Designing a minibinder against a YjbQ family protein

The starting design was a 67-residue minibinder that lay along the β-sheet of its target, a YjbQ family protein from Chloroflexota. All structures and binding outcomes here were computed, and none was measured.

Target sequence: MGKFRFTALIQHTTFSVIINENEPLLIKDVQHFLERSAPKDAYYGHNDFELRTVSMRPNECPNGHAHCQHLILGTSEIVPVIDGNPLLGEFQRVFLVELDEPKPRQIAIQVMGL

Starting binder sequence: MAEQITIDDIRFEKDADGKLRLILRFVNEKGESAETSNLIDPDRYNFIYDLDVNAESLPDQVKEHAQ

Folding the sequences together gives this model.
């Protein structure tokens, strides 16, 4: 009898992993919720490239909304696995979510034995 | 929120030699799917995947990170 944990860690602060239902209208509701909570066109001090000196990168675009949305959605998920099967409910799926503009991303997945 | 990729199946399977493998099934918003298969042993229980949501099709959107 094999018992494991599947752990996913997002190695970015503008890209998230969540567990939710894969239903198209709900996905739109989540998009609306994120935009209402942290609008792209709001003022963020992180986007003020004349004031910000820490962690500046060349060609950085305004992404303060994506960082705030990332805080809401989160960075990691854990799924127990029993006898090779993920312990997920019928409607639960793992989503990898781009909150900024499309760009290369990395996820780290760790398998831990029990 | 620009684009999503779903991991819609997570499986652990034994191969012919009795070694454990992690199987992940990725699905994009177009409904395309691809599976990955990775050997699990005491020296390899961490896996990094590169994601490129701009890629034309799912096999190029998800790749195991080259070491």
């Amino acid at each position: 009898m094999g018992k494991f944990r599947f752990t996913a860690l997002i190695q970015h602060t503008t890209f998230s992993v969540i567990i939710n239902e894969n239903e198209p209208l709900l996905i739109k509701d989540v998009q609306h919720f994120l935009e209402r909570s942290a609008p792209k066109d709001a003022y963020y001090g992180h986007n003020d490239f004349e004031l910000r000196t820490v962690s500046m990168r060349p060609n950085e675009c305004p992404n303060g909304h994506a960082h705030c949305q990332h805080l809401i959605l989160g960075t990691s998920e854990i799924v127990p696995v029993i006898d090779g099967n993920p312990l997920l409910g019928e409607f639960q799926r793992v989503f990898l979510v781009e909150l900024d503009e499309p760009k290369p991303r990395q996820i780290a997945i760790q398998v831990m034995g029990l | 929120m620009a684009e999503q990729i779903t991991i819609d199946d997570i499986r652990f399977e034994k191969d012919a030699d009795g070694k454990l493998r992690l199987i992940l099934r990725f699905v994009n918003e177009k409904g395309e799917s691809a599976e990955t298969s990775n050997l699990i042993d005491p020296d390899r229980y961490n896996f990094i995947y590169d994601l490129d949501v701009n890629a034309e099709s799912l096999p190029d959107q998800v790749k195991e990170h080259a070491q």

Two binder strands paired with target strands through backbone hydrogen bonds. In strand 1, E3, I5 and I7 bonded to target E98, L96 and V94. In strand 4 and the loop before it, Y45, F47, Y49 and L51 bonded to target V111, I109, I107 and R105. Binder I10, F12, L20, L22 and L24 covered a hydrophobic surface that included target F4, F6 and V111.

Each mutant was made from the baseline, the best design up to that point, and compared with it. A replacement was carried forward only if it improved predicted binding.

1. Q4I replaced a strand 1 glutamine that rested on target F95. Predicted affinity stood above that of the starting design, and this mutant became the baseline. The isoleucine touched both F95 and V97 of the target, and binder F26 now reached target L96. A nonpolar, β-branched side chain probably suited both the hydrophobic patch and the extended backbone.

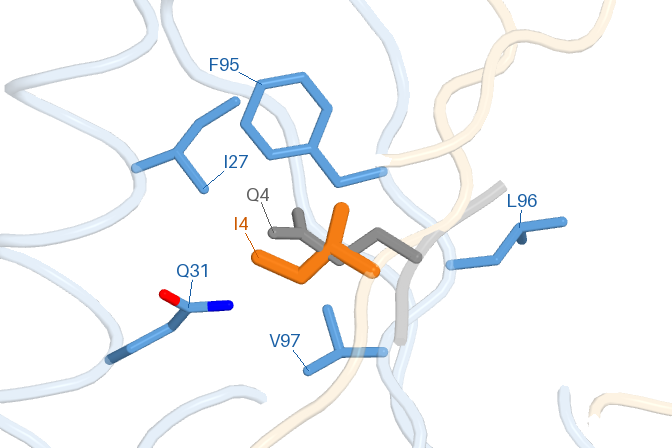
Q4I near target F95 and V97, with the old side chain in gray, the new one in orange and target residues in blue. In every panel, a dashed line is a polar contact in that particular model; only those that persist from model to model count as bonds in the text.

2. I10R put arginine where a strand 1 isoleucine had lain against target F6 and P86. Relative to the baseline, it greatly weakened the predicted association. The mutant could not be placed reliably on the target, so its contacts were unknown. The likely cause was the cost of burying a charge among nonpolar rings.

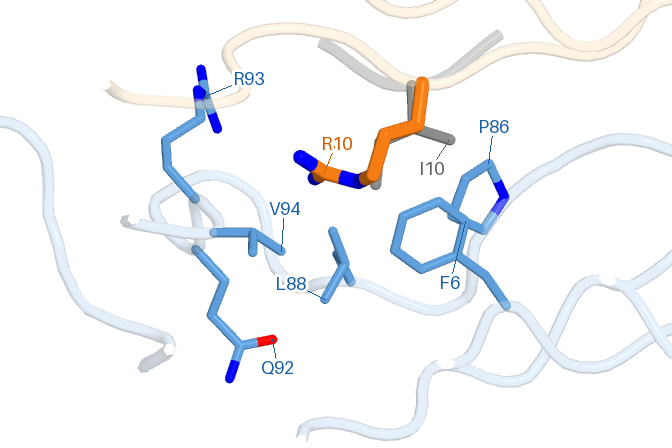
I10R with target F6, P86, L88 and V94.

3. F47W enlarged a loop residue whose backbone was hydrogen-bonded to target I109. Taken on its own, it appeared to disfavor binding in the model. The tryptophan kept that bond and added side-chain contact with target I109 and V111, while a distant hydrogen bond between binder E29 and target Q31 disappeared. These contacts did not clearly explain the decline.

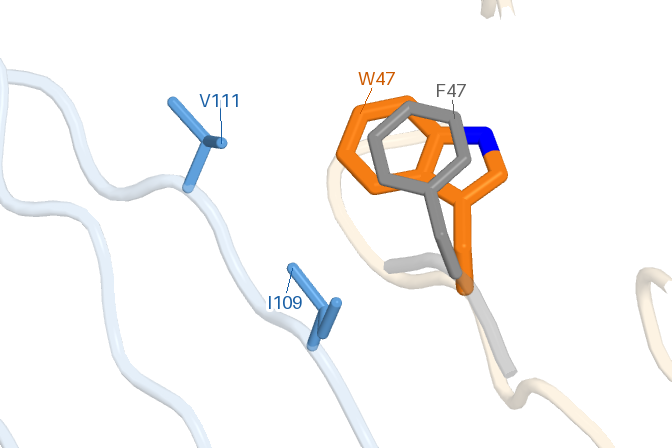
F47W beside target I109 and V111.

4. L20K exchanged a strand 2 leucine, which leaned on target F4, for lysine. The model suggested that this left affinity lower than before. The lysine still met F4, although binder E29 again lost its bond to target Q31. A flexible, charged side chain was probably a poorer cover for the aromatic ring.

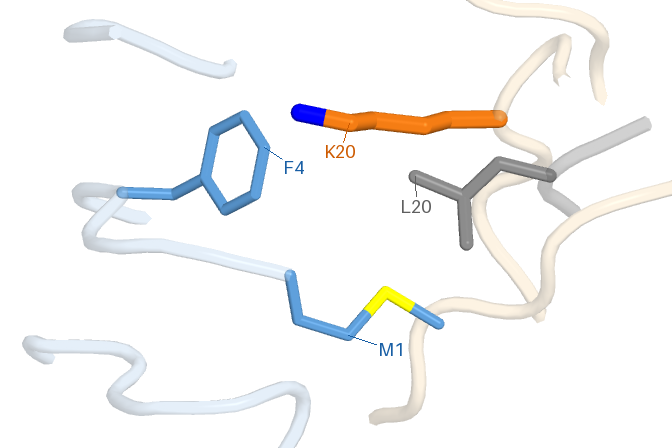
L20K next to target M1 and F4.

5. I4L moved the branch point of the strand 1 side chain lying on target F95 and V97. It made for a worse predicted binder. The leucine kept both partners and also reached I27 and Q31 in a target helix, while binder Y49 lost side-chain contact with target I107. The extra reach may have mattered less than isoleucine's stronger preference for strands.

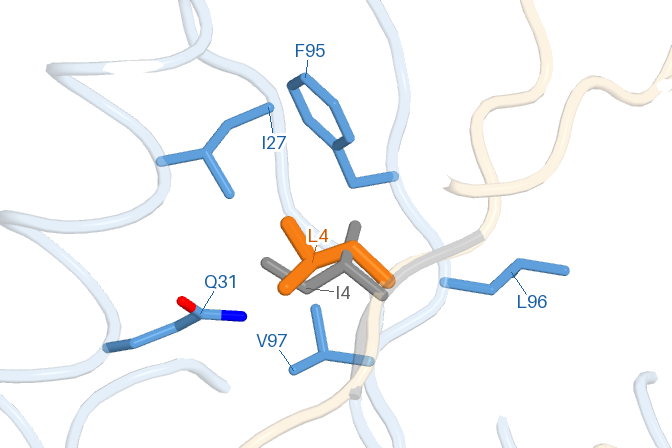
I4L among target I27, Q31, F95 and V97.

6. M1R changed the binder's first residue, which touched the target helix at Q31. Computed affinity stood below that of the baseline. The arginine still touched Q31, but binder E29 lost its hydrogen bond to that residue and binder Y49 lost its packing against target I107. A new charge may have disturbed the polar arrangement near the helix.

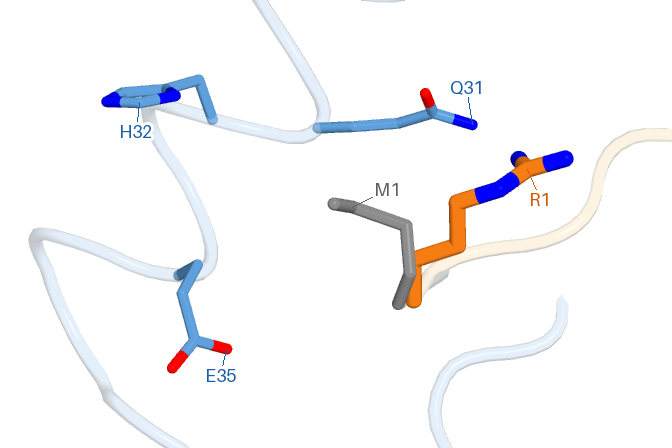
M1R near target Q31, H32 and E35.

7. A2S added a hydroxyl to a loop residue whose backbone bonded to target Q31. Relative to the baseline, it weakened the modelled association. The serine kept that bond and made its own side-chain bond to Q31, while the one from binder E29 vanished. Trading one hydrogen bond for another may not have repaid the cost of taking the hydroxyl out of water.

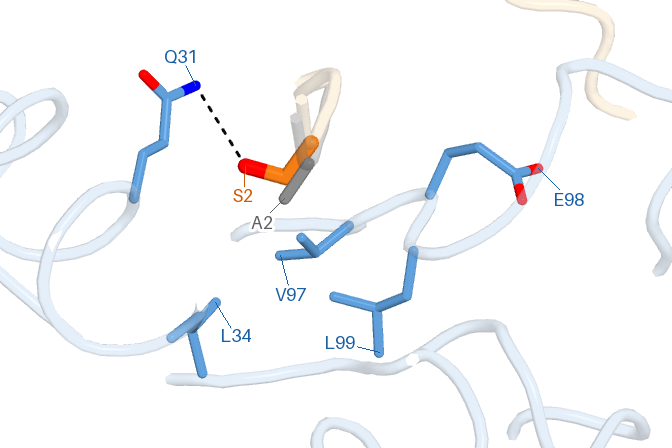
A2S with target Q31, L34 and V97.

8. D50N removed the charge from a strand 4 residue hydrogen-bonded to target Q106. Taken on its own, it appeared to favor predicted binding, and it joined Q4I in the baseline. The asparagine now simply rested against Q106, and the strand pairing slid by two residues: binder F47 bonded to target V111 instead of I109, and binder Y45 to target G113 instead of V111. Such a shift in register keeps side chains on the same face of a sheet but changes their partners. Losing the charge may have favored this alignment.

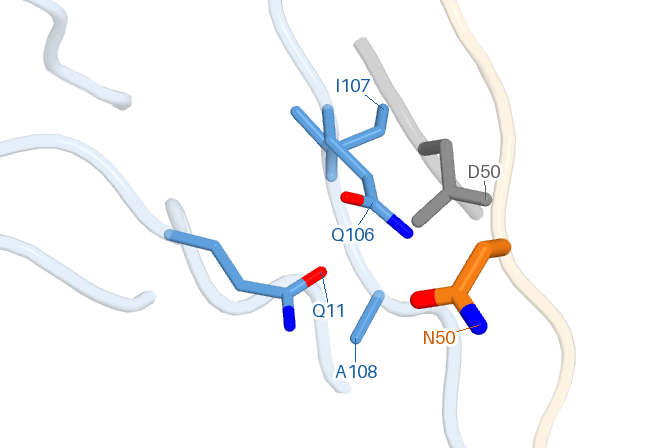
D50N near target Q106 and A108, with the old binder laid onto the new pose.

9. N50E put a longer, acidic side chain in place of the asparagine beside target Q106. It made for a far worse predicted binder. The glutamate lay against target P104, and the strand slid back, with binder F47 again bonded to target I109. Both acidic residues thus gave the earlier register, which suggested that negative charge here opposed the shifted one.

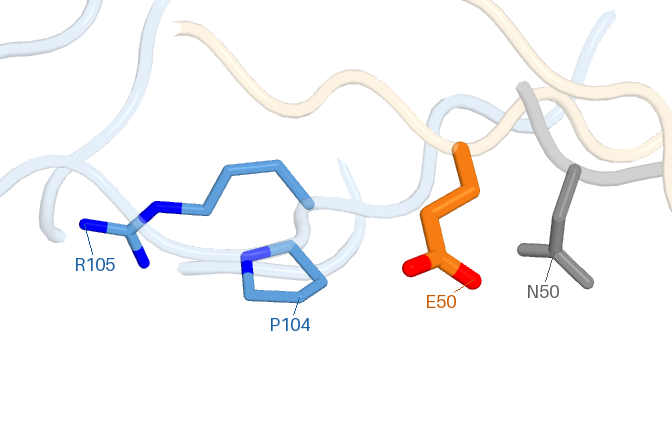
N50E near target P104 and R105, with the old binder superimposed on the new pose.

10. E56Q neutralized a loop residue in contact with target P102. The model suggested that affinity stayed about where it was, so the baseline kept E56. The glutamine made the same contact, which presumably depended little on charge.

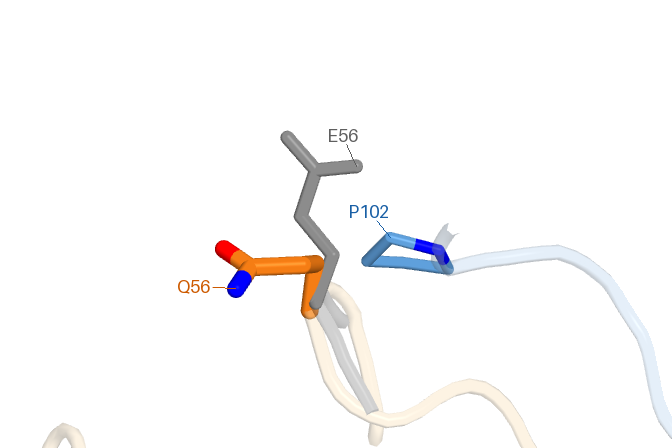
E56Q beside target P102.

11. L24H placed histidine at a strand 2 position that touched target F6 and I109. Predicted affinity stood below that of the baseline. The histidine only grazed F6 and lost I109, and binder F12 and L22 came away from target V111 and F6, respectively. The polar ring probably loosened the surrounding hydrophobic cluster.

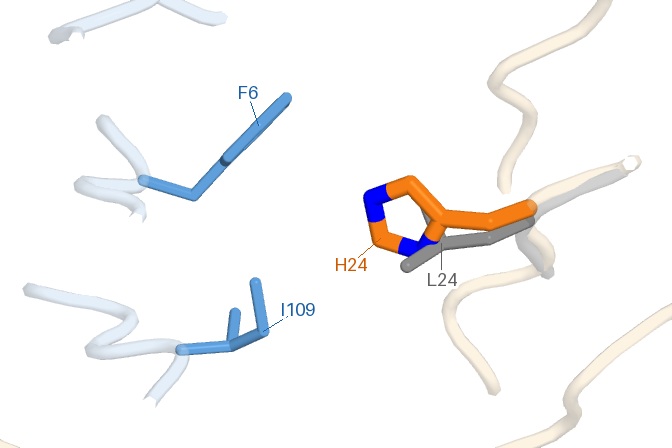
L24H with target F6 and I109.

12. Y45G removed the side chain of a loop residue that lay on target M112 and bonded through its backbone to target G113. It did not appreciably alter the predicted association and was not kept. The glycine lost M112 but preserved the backbone bond, so the ring seemed to have contributed little.

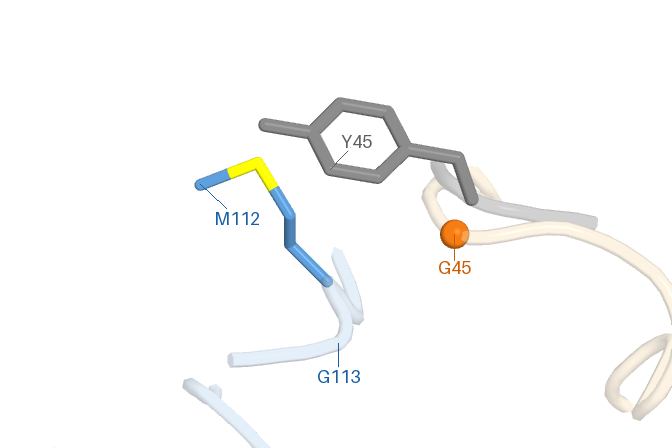
Y45G next to target M112 and G113.

13. I5M changed a strand 1 residue that met target L96 through both backbone and side chain. By itself, it appeared to disfavor computed binding. The methionine kept only the backbone bond, and strand 4 returned to its earlier register. As at position 4, β-branching may have helped, though the contacts did not explain the movement of the other strand.

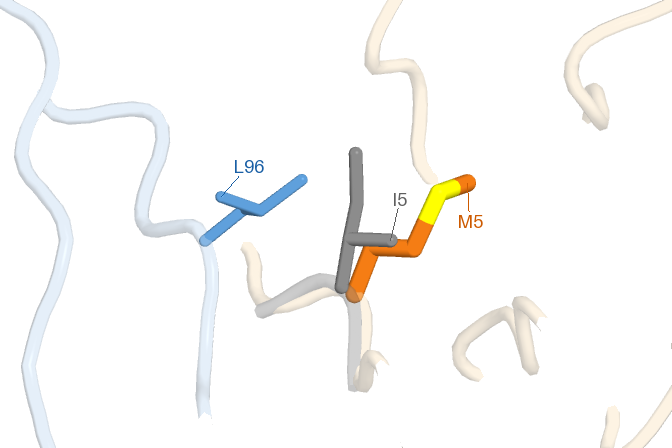
I5M beside target L96.

14. V53I lengthened a strand 4 residue that touched target F15 and L96 and paired with the backbone of target R105. It made for an essentially unchanged binder in the prediction, and valine stayed. The isoleucine held on to L96 and R105 but exchanged F15 for target I107, apparently an even trade of hydrophobic partners.

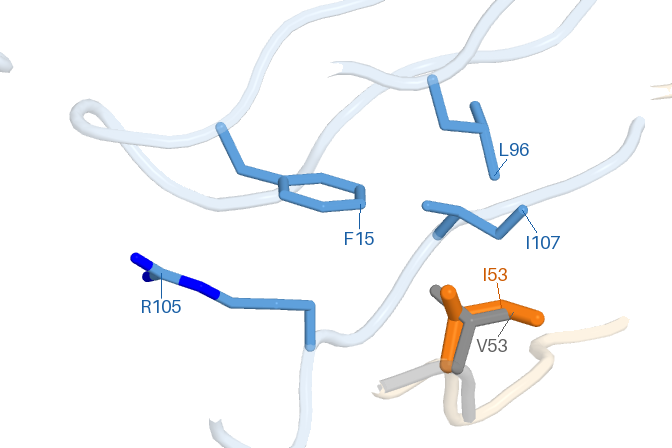
V53I among target F15, L96, R105 and I107.

15. T6A trimmed a strand 1 threonine that sat against target F95. The model put affinity about where it had been, and the baseline kept threonine. The alanine still reached F95, so neither the hydroxyl nor the branch seemed necessary at this position.

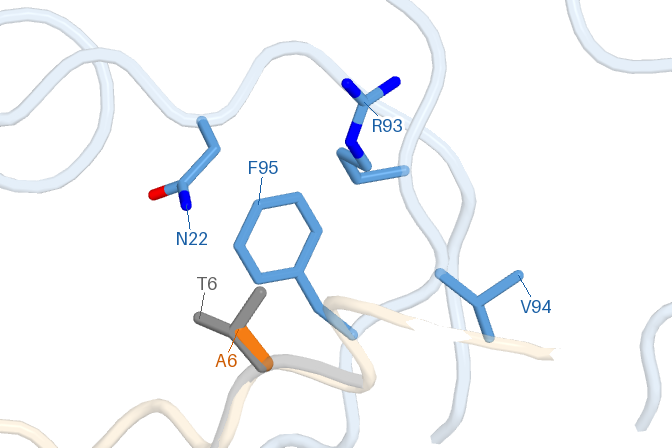
T6A with target N22, R93 and F95.

16. A55M put a long side chain on a loop residue next to target E98. Expected affinity stood below that of the baseline. The methionine touched target F15, L96, V97, E98 and P102, but binder V53 lost F15, binder N50 lost target Q106, and binder L24 lost target I109. It probably made room for itself at the expense of existing packing.

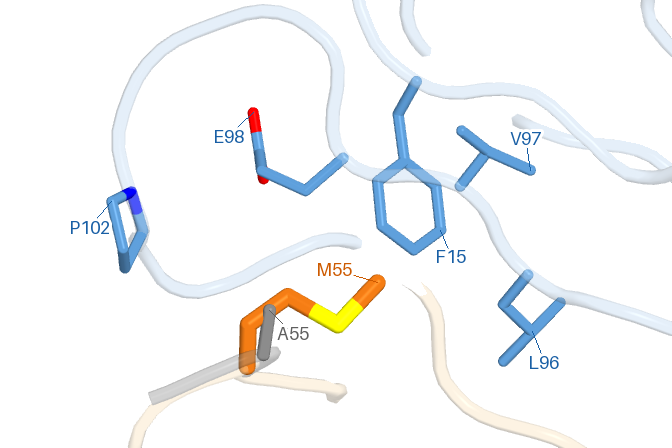
A55M among target F15, L96, V97, E98 and P102.

17. N50K brought a positive charge to the strand 4 position resting on target Q106. Relative to the baseline, it hardly altered the modelled association, and asparagine remained. The lysine hydrogen-bonded to Q106 and also touched target A108. Its acceptance suggested that the difficulty with aspartate and glutamate lay in their negative charge, since a long, charged side chain could be accommodated.

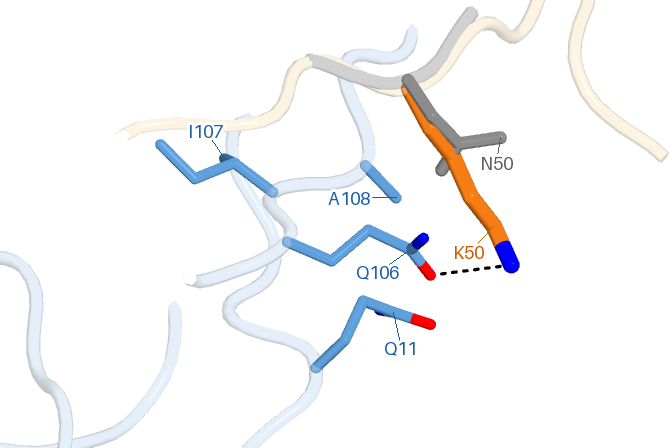
N50K near target Q11, Q106 and A108.

18. F12A removed a strand 1 aromatic ring that contacted target V81 and V111. Taken on its own, it appeared to favor binding in the model, and it entered the baseline. The alanine sat against target F4 and G84, with a backbone hydrogen bond to G84. Binder I40 and P42 closed in on F4, and P42 also on V111, although binder L24 lost target F6 and I109 and binder Y45 lost its bond to target G113. The smaller residue probably let this end of the binder settle closer.

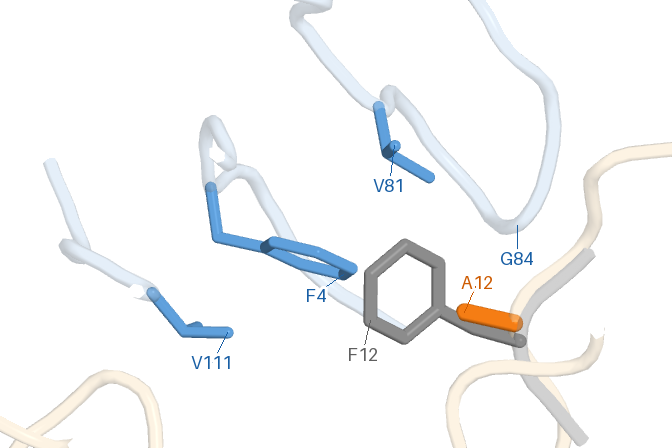
F12A with target F4, V81, G84 and V111.

19. L22I reshaped a strand 2 side chain lying against target F4 and F6. It made for a far worse predicted binder. The isoleucine kept both partners and added target V111, but binder I40 and P42 lost F4, and P42 lost V111. Branching nearer the backbone may have undone the close fit gained with F12A.

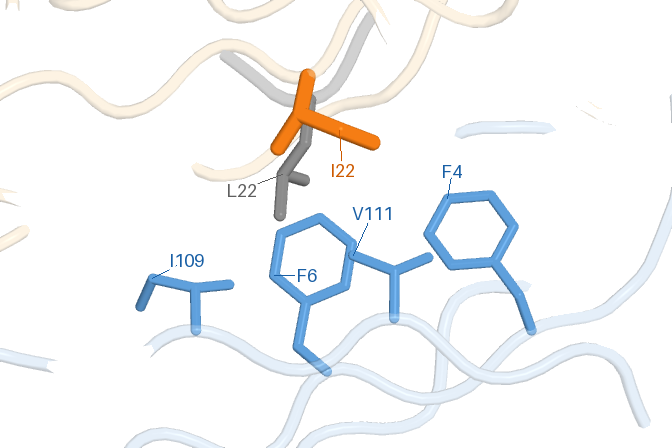
L22I among target F4, F6, I109 and V111.

The best design was mutant 18, which carried Q4I, D50N and F12A. Its predicted binding was far better than that of the starting design, and its interface was modelled with confidence.

Final binder sequence: MAEIITIDDIRAEKDADGKLRLILRFVNEKGESAETSNLIDPDRYNFIYNLDVNAESLPDQVKEHAQ

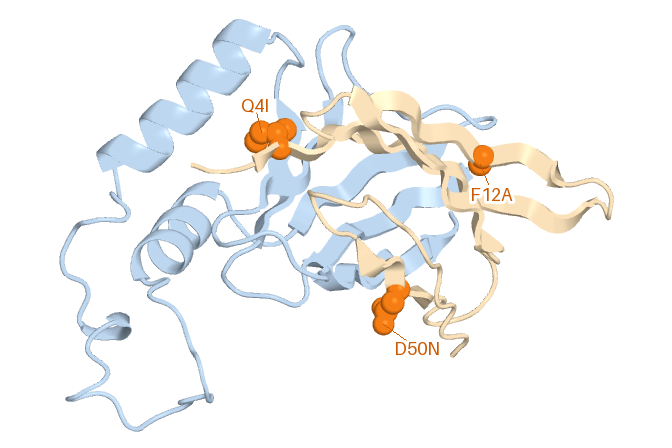
The whole final complex, with the target in pale blue, the binder in pale orange and the side chains changed by Q4I, F12A and D50N as orange spheres.

Overall, the predictions favored a binder that paired with two target strands and covered the neighboring hydrophobic surface. Binder E3, I5 and I7 bonded to target E98, L96 and V94, while binder F47, Y49, L51 and V53 bonded to target V111, I109, I107 and R105. Isoleucine was preferred at binder positions 4 and 5, against target F95, L96 and V97. Around target F4 and F6, the model favored nonpolar residues at binder positions 10, 20 and 24, leucine over isoleucine at 22, and a small side chain at 12. Position 50 did best with a neutral amide or a lysine, while positions 6, 45, 53 and 56 tolerated the replacements tried.

The predictions argued against charged or polar groups in the hydrophobic cluster, an acid at binder position 50, added bulk at 47 or 55, and arginine at 1 or serine at 2 beside the target helix. Extra contacts from a single side chain were a poor guide to predicted affinity, because they often came with losses elsewhere in the interface.